Designing a minibinder against a DUF1259 protein

The surface covered by this binder was largely helical and hydrophobic, rich in leucine, isoleucine and valine, with a few polar and charged side chains among them. It belonged to a DUF1259 domain-containing protein from Bacillales.

Target sequence: MEATINIGEQKVRLKANAITAIHYKNQFKSDILKDTLNAMGGVEAILKLQSLEGAEDYEKLQLLLDEIDTVLIYQFVWSWAKTADRNVEPFYEWINSVDMPPVTELLLEDGFVELLVGNVYRKK

Starting binder, 89 residues: SKKTEKLAKKAIKTFLEELKDIVKDYGIDEYIEVDVDVDGDEDDLDKKVVSVIQPILEVADDDNEEFQIELQMAQNIFILDLIVILLRN

This is the structural model for those sequences.
Amino acid sequence: MEATINIGEQKVRLKANAITAIHYKNQFKSDILKDTLNAMGGVEAILKLQSLEGAEDYEKLQLLLDEIDTVLIYQFVWSWAKTADRNVEPFYEWINSVDMPPVTELLLEDGFVELLVGNVYRKK
Amino acid sequence: SKKTEKLAKKAIKTFLEELKDIVKDYGIDEYIEVDVDVDGDEDDLDKKVVSVIQPILEVADDDNEEFQIELQMAQNIFILDLIVILLRN
């Protein structure tokens, strides 16, 4: 799985394969599948949408965005970037060296959602 | 808006169909009927989603880890679809 996204004024190659999970674990001491499952609110976000009966679209959007763990999203981007280019620096140096857009812009980039889903997809 | 509602209805239908497949794959369809029909004039699509997912969650407390992973993955994809729809409109 590959994509190229805009990070600031740069086009950054992103790649996902079995090595991505290894890069993530080495850098963050955590499991990328577990962290991806926990990066969003899941059922809690869905149930909260019902409580906003009659709310405007921007209020529903803010509720969903509030459940996203932004730091985990940045960690996934690093792991995909590291998989695509072995010269990518360790996370702290890399994140400080790029003009990382907000998660709302990342989610609109072509291939980004597919990369996220790929962190969890085990077969098929 | 009408465009946002149409896109959300499609995302909901996709999510409900995925839930139905998961329920069937894990043999839970004997206890739960997943109603994937969203074609009515019902304005309360959020209540439709909750009415389908809540019975699944009640039974899922007694199920295996692989089922829980697939269920949570389907929820995450649905949330992402909604966020993208709302961001673009």
């Amino acid at each position: 799985m590959e994509a190229t996204i805009n990070i600031g004024e740069q086009k950054v190659r992103l790649k996902a394969n079995a090595i991505t999970a290894i890069h993530y674990k080495n850098q963050f001491k955590s499991d990328i599948l577990k962290d991806t499952l926990n990066a969003m609110g899941g059922v809690e976000a869905i149930l909260k949408l019902q409580s906003l009966e009659g709310a405007e679209d921007y209020e529903k959007l803010q509720l969903l965005l509030d459940e996203i763990d932004t730091v985990l999203i940045y960690q996934f981007v690093w792991s995909w970037a590291k998989t695509a280019d072995r010269n990518v620096e360790p996370f702290y140096e890399w994140i400080n060296s790029v003009d990382m857009p907000p998660v709302t812009e990342l989610l609109l980039e072509d291939g980004f959602v597919e990369l996220l889903v790929g962190n969890v997809y085990r077969k098929k | 808006s009408k465009k946002t509602e149409k896109l959300a209805k499609k995302a909901i239908k996709t999510f409900l169909e995925e839930l139905k497949d998961i329920v069937k794959d894990y043999g839970i369809d004997e206890y739960i009927e997943v109603d994937v029909d969203v074609d009515g004039d019902e304005d309360d699509l959020d209540k439709k989603v909750v009415s389908v997912i809540q019975p699944i969650l009640e039974v899922a407390d007694d199920d295996n880890e692989e089922f829980q992973i697939e269920l949570q993955m389907a929820q995450n994809i649905f949330i992402l679809d909604l966020i993208v729809i709302l961001l673009r409109n």

The binder's third helix supplied most of the interface, reaching from target Leu37 past Met40 and Ile46 to Leu61 and Leu108. Helix 2 met target Val43, Leu47, Gln50, Glu53 and Lys60, while helix 1 touched target Ile46. All structures and effects on binding described here were computed predictions, not measurements. Each trial made substitutions in the incumbent, the best binder up to that point.

Trial 1. F15Y/D44N changed binder Phe15, which rested on target Ile46 from helix 1, and Asp44, which sat in helix 2 near the like charge of target Glu53. The pair was predicted to be tolerated, and the incumbent stayed. The tyrosine kept the Ile46 contact and the asparagine only grazed Glu53, so easing the apparent repulsion brought no net gain in this pairing.

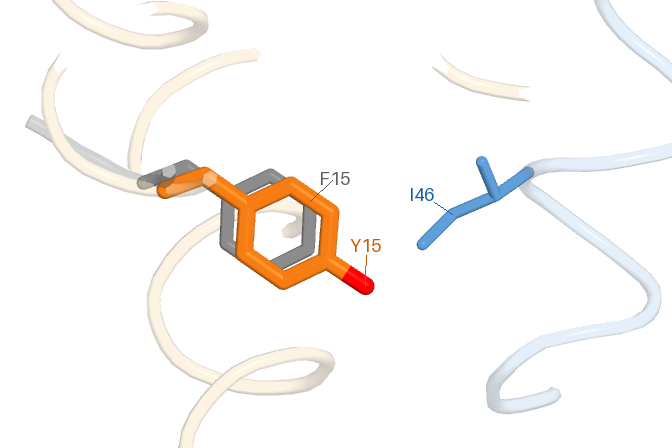
F15Y beside target Ile46, with the old side chain gray, the new one orange and target residues blue. These views use one predicted model apiece and draw its polar contacts as dashes; only those that persist from model to model count as bonds in the text.

Trial 2. D43N removed a charge from a helix 2 position that had no persistent target contact. Predicted binding was essentially unchanged, and the substitution was not kept. The asparagine found no partner either, and binder Gln72 lost its hydrogen bond to the backbone of target Leu37 at no evident cost.

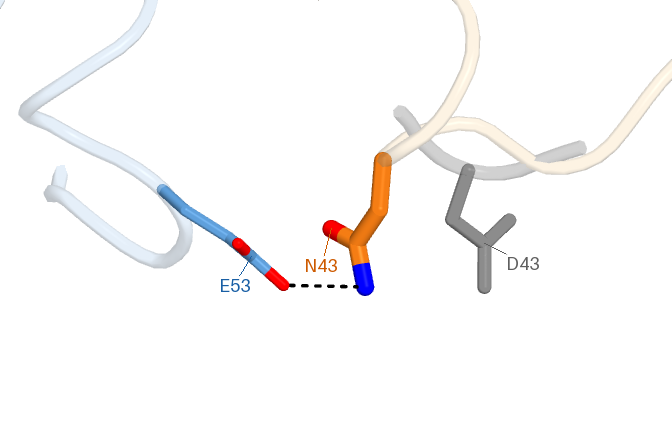
D43N near target Glu53, with the old binder laid onto the new pose.

Trial 3. F15M/I69V replaced the ring against target Ile46 and shortened binder Ile69, which met target Leu37 from helix 3. This variant was predicted to bind more weakly and was dropped. Neither new side chain held a steady contact, and binder Val50 and Gln75 lost some packing. Reduced hydrophobic coverage was the likely cause, though either substitution could have been responsible.

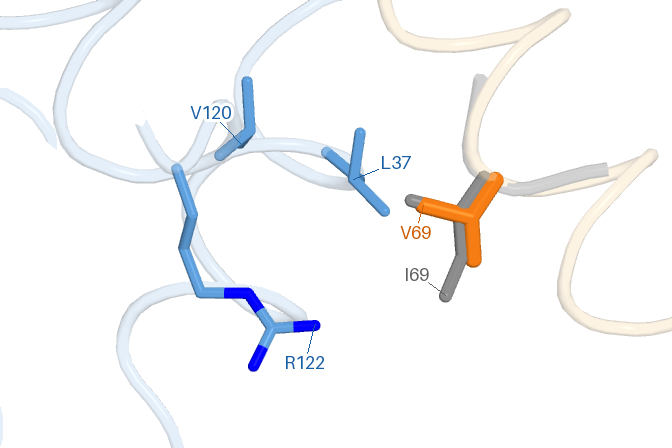
I69V with target Leu37, Val120 and Arg122.

Trial 4. V50A/L57I altered helix 2, where Val50 lay against target Leu47 and Gln50, and Leu57 against target Val43. The substitutions were predicted to be tolerated but did not displace the incumbent. The alanine retained only Gln50, and the isoleucine still reached Val43. Binder Gln72 left target Leu37, while a new salt bridge from binder Glu65 to target Lys34 may have offset the losses.

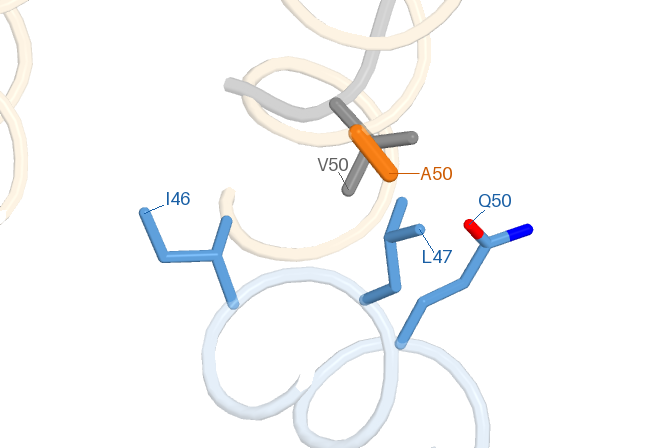
V50A with target Ile46, Leu47 and Gln50.

Trial 5. D46L/L80I changed Asp46 in helix 2, salt-bridged to target Lys60, and Leu80 in helix 3, which contacted target Met40, Val113 and Leu116. Together they were predicted to boost binding greatly, and this design became the incumbent. Binder Leu46 settled against target Leu49 and Gln50, Ile80 exchanged target Leu116 for Leu107, and binder Glu42 took over the bridge to Lys60. Binder Ile53 and Ile69 also picked up target Val43 and Leu33, respectively. The design probably buried more nonpolar surface without giving up charge pairing, but neither substitution could be credited alone.

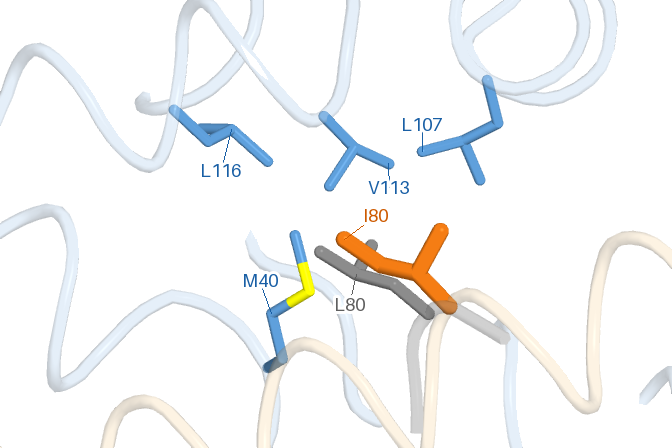
L80I among target Met40, Leu107, Val113 and Leu116.

Trial 6. I69V/V84S affected both ends of helix 3, where Ile69 now touched target Leu33, Leu37 and Tyr121, and Val84 touched target Leu108. The combination was predicted to be severely damaging and was discarded. The new valine merely brushed target Leu37 and Val120, the serine scarcely reached Leu108, and binder Met73 and Asn76 lost interactions with Leu37. Smaller side chains plausibly loosened the helix at either end.

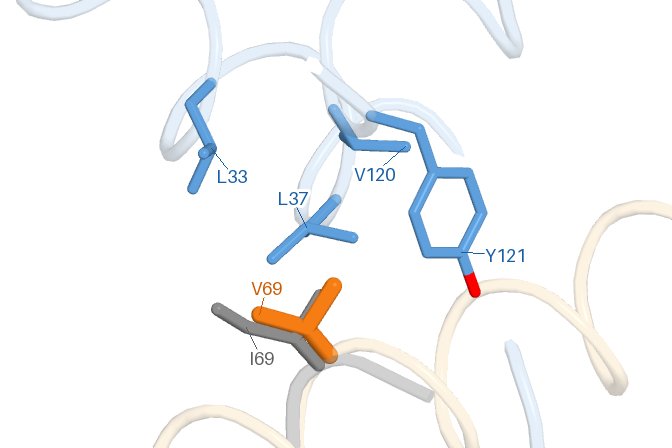
I69V with target Leu33, Leu37, Val120 and Tyr121.

Trial 7. L57M put a flexible, unbranched side chain where helix 2 met target Val43. It was predicted to diminish binding sharply, so the leucine remained. The methionine still touched Val43, leaving the result unexplained locally. Elsewhere, binder Glu42, Lys47 and Ile69 lost target Lys60, Gln50 and Leu33, respectively, which suggested a wider shift in seating.

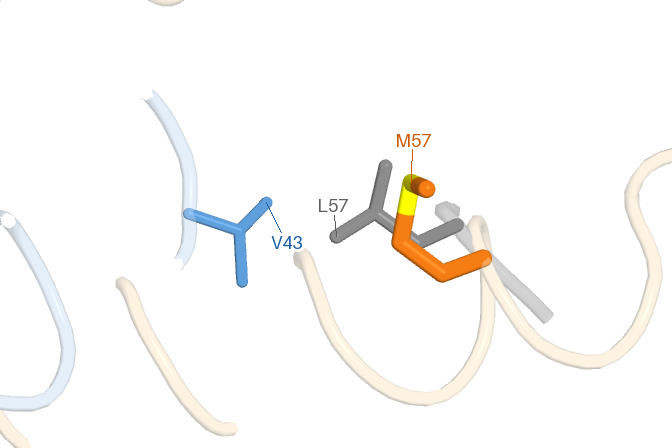
L57M beside target Val43.

Trial 8. R88D reversed the charge at the end of helix 3, where the arginine leaned on target Leu108. The variant was predicted to bind far more weakly and was rejected. The aspartate made no lasting contact, binder Ile83 left target Leu107, and binder Ile53 left target Val43. Aspartate probably could not replace the arginine's long aliphatic stem, although charge may also have mattered.

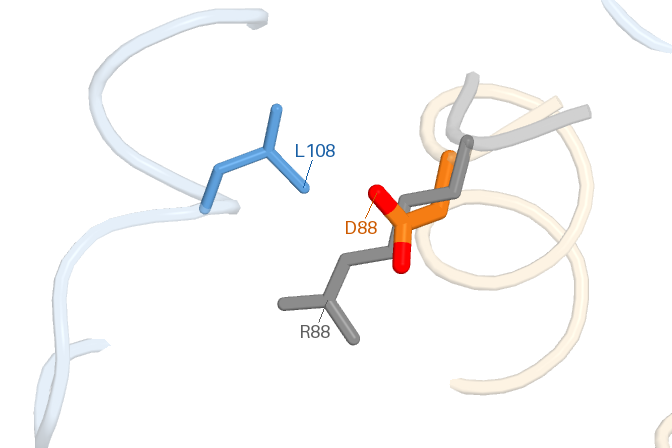
R88D beside target Leu108.

Trial 9. F78N exchanged the helix 3 ring lying on target Ile46 for a small amide. This was predicted to be highly damaging, and the incumbent stood. The binder could no longer be placed reliably, so new contacts could not be read. A polar amide was presumably a poor cover for the target's isoleucine.

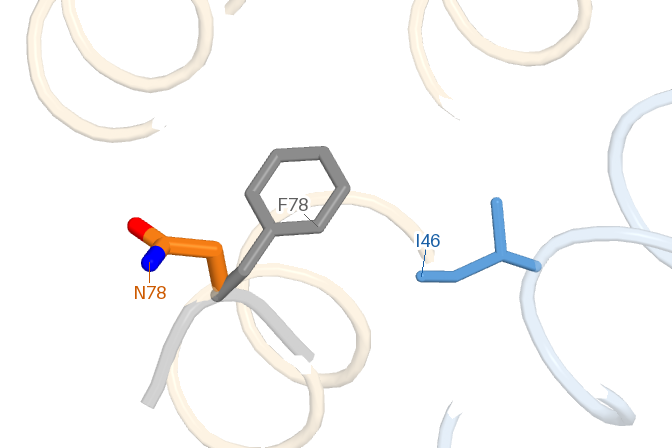
F78N beside target Ile46, with the variant laid onto the earlier design's pose.

Trial 10. L87F enlarged a helix 3 side chain lodged among target Leu61, Thr104 and Leu108. The ring was predicted to be tolerated, though it was not carried forward. It met the same residues as the leucine, suggesting a hydrophobic site with room to spare but little to gain from extra bulk.

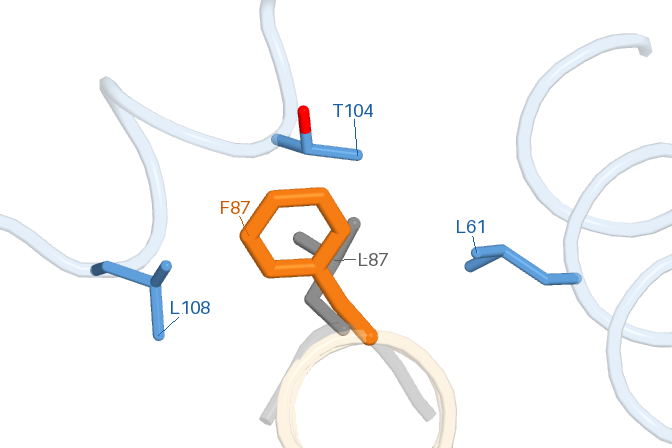
L87F among target Leu61, Thr104 and Leu108.

Trial 11. L46V shortened the binder leucine facing target Leu49 and Gln50. The change was predicted to be neutral, and the leucine stayed. Valine reached both partners, so a smaller aliphatic group apparently sufficed. Binder Phe15 came away from target Ile46 without an obvious penalty.

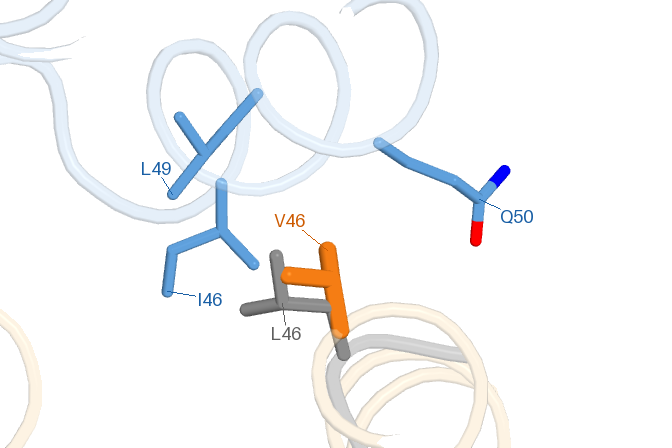
L46V with target Ile46, Leu49 and Gln50.

Trial 12. I80E introduced a carboxylate where helix 3 pressed against target Met40, Leu107 and Val113. It was predicted to diminish binding drastically and was abandoned. No dependable arrangement of the complex emerged. The likely difficulty was the cost of stripping water from a charge among hydrophobic neighbours.

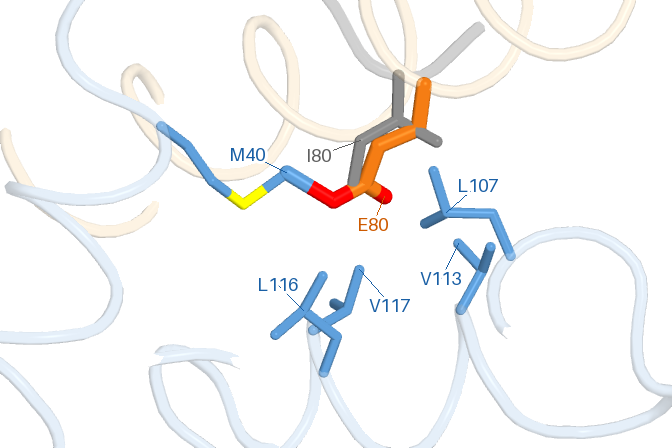
I80E with target Met40, Leu107, Val113, Leu116 and Val117.

Trial 13. V50L/M73L changed binder Val50, beside target Leu47 and Gln50, and Met73 in helix 3, beside target Leu37, Val117, Val120 and Tyr121. Predicted binding remained about level, and the incumbent was retained. Binder Leu50 added target Ile46, which binder Phe15 relinquished, while Leu73 gave up target Leu37. Both positions stayed hydrophobic, and the gains and losses may have cancelled.

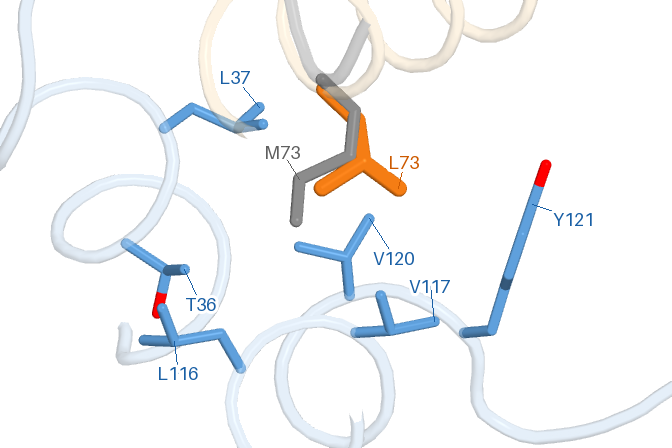
M73L with target Thr36, Leu37, Leu116, Val117, Val120 and Tyr121.

Trial 14. I83W/L86E altered successive turns of helix 3. Ile83 had touched target Leu64, Leu65, Ile68 and Leu107, and Leu86 had touched target Asp57, Lys60 and Leu61. The design was predicted to bind much more weakly and was set aside. Its position on the target was too uncertain to assign contacts. The tryptophan may have overfilled its site, or the glutamate may have been unwelcome near Asp57 and Leu61.

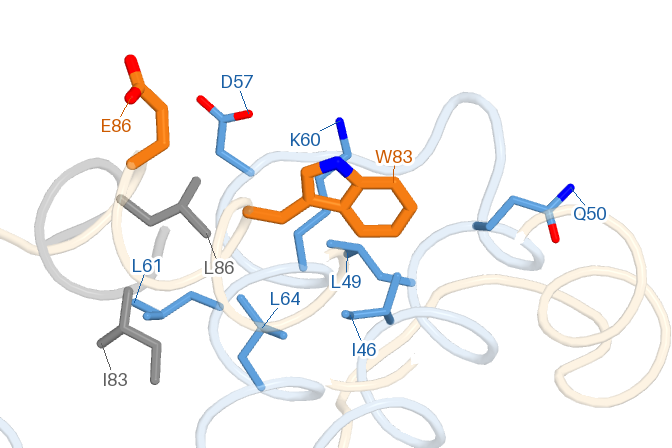
I83W/L86E near target Asp57, Lys60, Leu61 and Leu64, with the variant laid onto the earlier design's pose.

Trial 15. V84R placed a long, basic side chain where a helix 3 valine touched target Leu108. It was predicted to be advantageous and joined D46L/L80I in a new incumbent. The arginine kept that contact and hydrogen-bonded to the backbone of target Leu107 and Glu109, while binder Thr4 gained target Asp57. Its stem probably did the valine's job, leaving the guanidinium free to reach carbonyls where a target helix gave way to a loop.

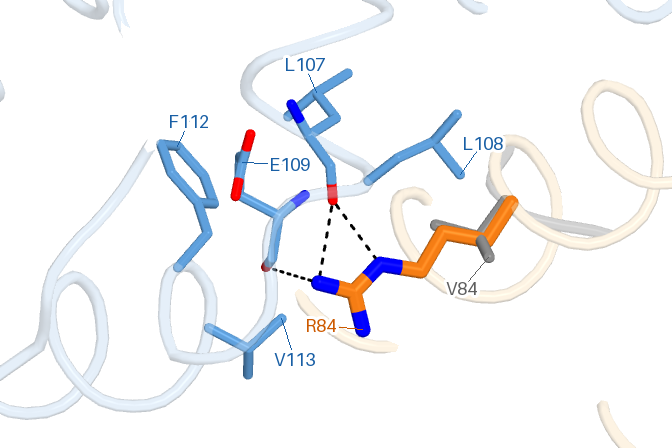
V84R with target Leu107, Leu108, Glu109, Phe112 and Val113.

Trial 16. D43N recurred in a design where binder Asp43 now lay against target Glu53. It was again predicted to be tolerated and was not adopted. The asparagine only skimmed target Gln50 and Leu52, so any relief of repulsion may have been balanced by lost contact.

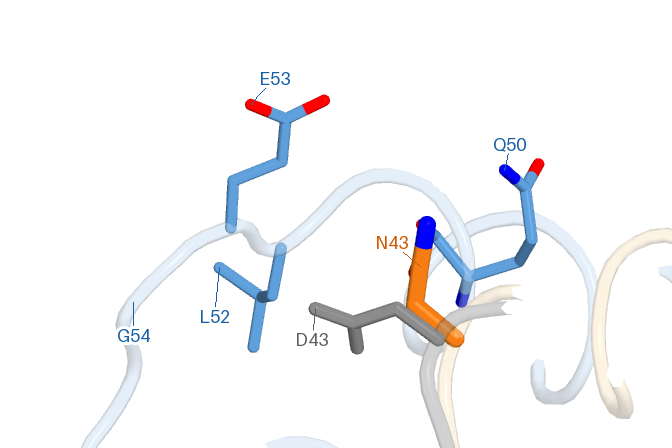
D43N with target Gln50, Leu52, Glu53 and Gly54.

Trial 17. V59L/E66D made conservative changes in helices 2 and 3, at positions without a stable target partner. They were predicted to leave binding much as it was, and neither was kept. The new side chains also stayed clear of the target, which probably explained the indifference.

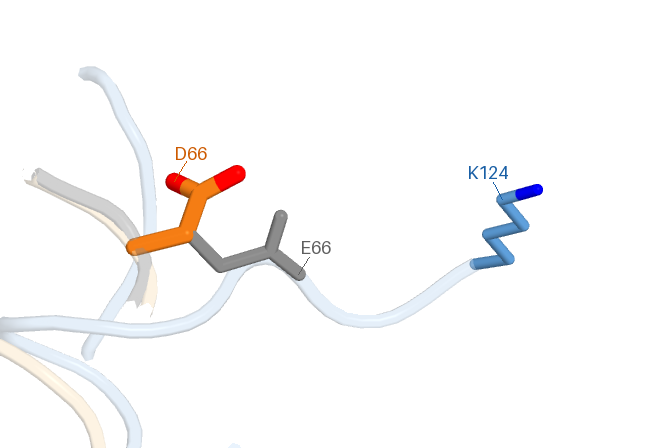
E66D with target Lys124.

Trial 18. N76Q/I83G lengthened Asn76 in helix 3, which touched target Met40 and hydrogen-bonded to the backbone of target Thr36 and Leu37. It also removed the side chain nestled among target Leu64, Leu65, Ile68 and Leu107. The pair was predicted to be damaging and was dropped. The glutamine added a bond to the Met40 backbone, but the glycine hardly reached the target, and binder Leu82 lost Leu64. Lost packing and glycine's poor helix propensity probably outweighed any polar gain.

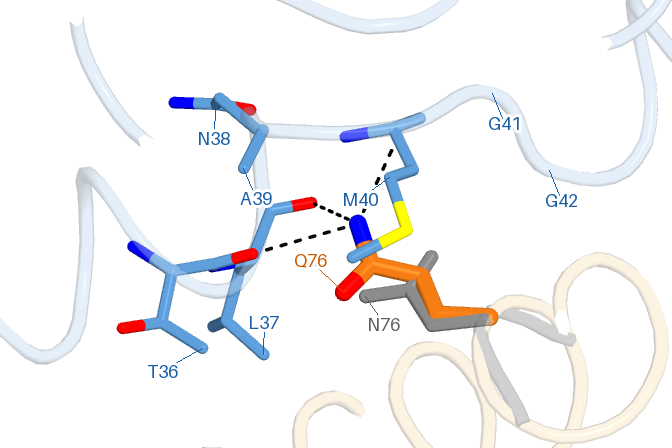
N76Q alongside target residues Thr36 through Gly42.

Trial 19. N76Y/L82G put a ring in place of that same asparagine and stripped binder Leu82 of the side chain touching target Leu64. This was predicted to diminish binding greatly, and the incumbent held. The tyrosine bonded to the backbone of target Thr36, Leu37 and Met40, whereas the glycine made only glancing contact with Leu64. Binder Ser1 and Thr4 lost target Asp57, and binder Leu46 lost target Gln50. A helical glycine was again suspect, but the tyrosine's bulk could also have shifted the binder.

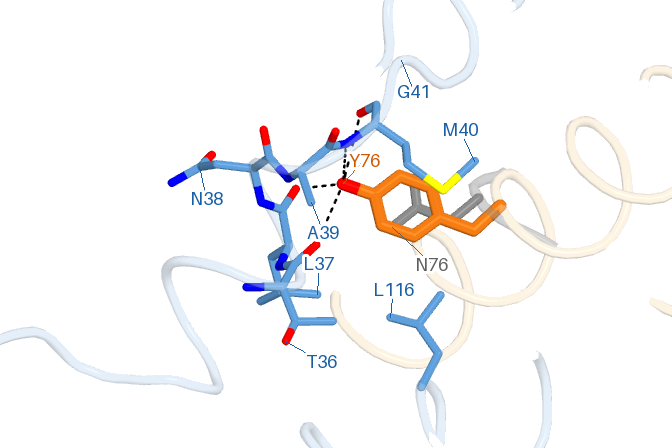
N76Y with target Thr36 through Gly41 and Leu116.

The best design was the incumbent from trial 15, carrying D46L/L80I/V84R. It was predicted to bind far more tightly than the starting binder, and its interface was modelled with confidence.

Final binder: SKKTEKLAKKAIKTFLEELKDIVKDYGIDEYIEVDVDVDGDEDDLLKKVVSVIQPILEVADDDNEEFQIELQMAQNIFIIDLIRILLRN

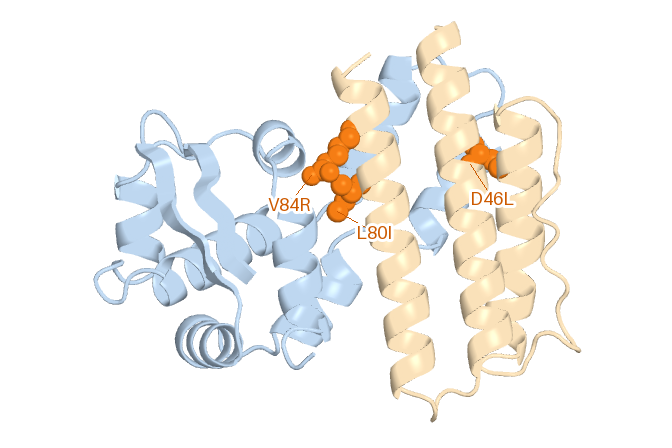
The whole final complex, with the target pale blue, the binder pale orange and side chains that differ from the start as orange spheres.

For this target, the predictions favored a continuous hydrophobic face on binder helix 3. The clearest cases were Phe78 against target Ile46 and an aliphatic residue at binder position 80 against target Met40 and Val113. Binder Ile69, Leu82, Ile83 and Leu86 also appeared important, although they were changed only in pairs, and position 87 accepted leucine or phenylalanine. Arginine suited binder positions 84 and 88 beside target Leu108, with Arg84 also reaching the target backbone. On helix 2, the predictions favored leucine over methionine at position 57, and leucine or valine at 46 in the company of Ile80, while position 50 accommodated several nonpolar sizes.

The predictions argued against polar or charged groups in the middle of the hydrophobic face, aspartate at binder position 88, and combinations that trimmed helix 3 contacts or put glycine there. Neutralizing binder Asp43 or Asp44 offered no evident benefit, and extra hydrogen bonds from position 76 did not rescue designs that had lost hydrophobic packing.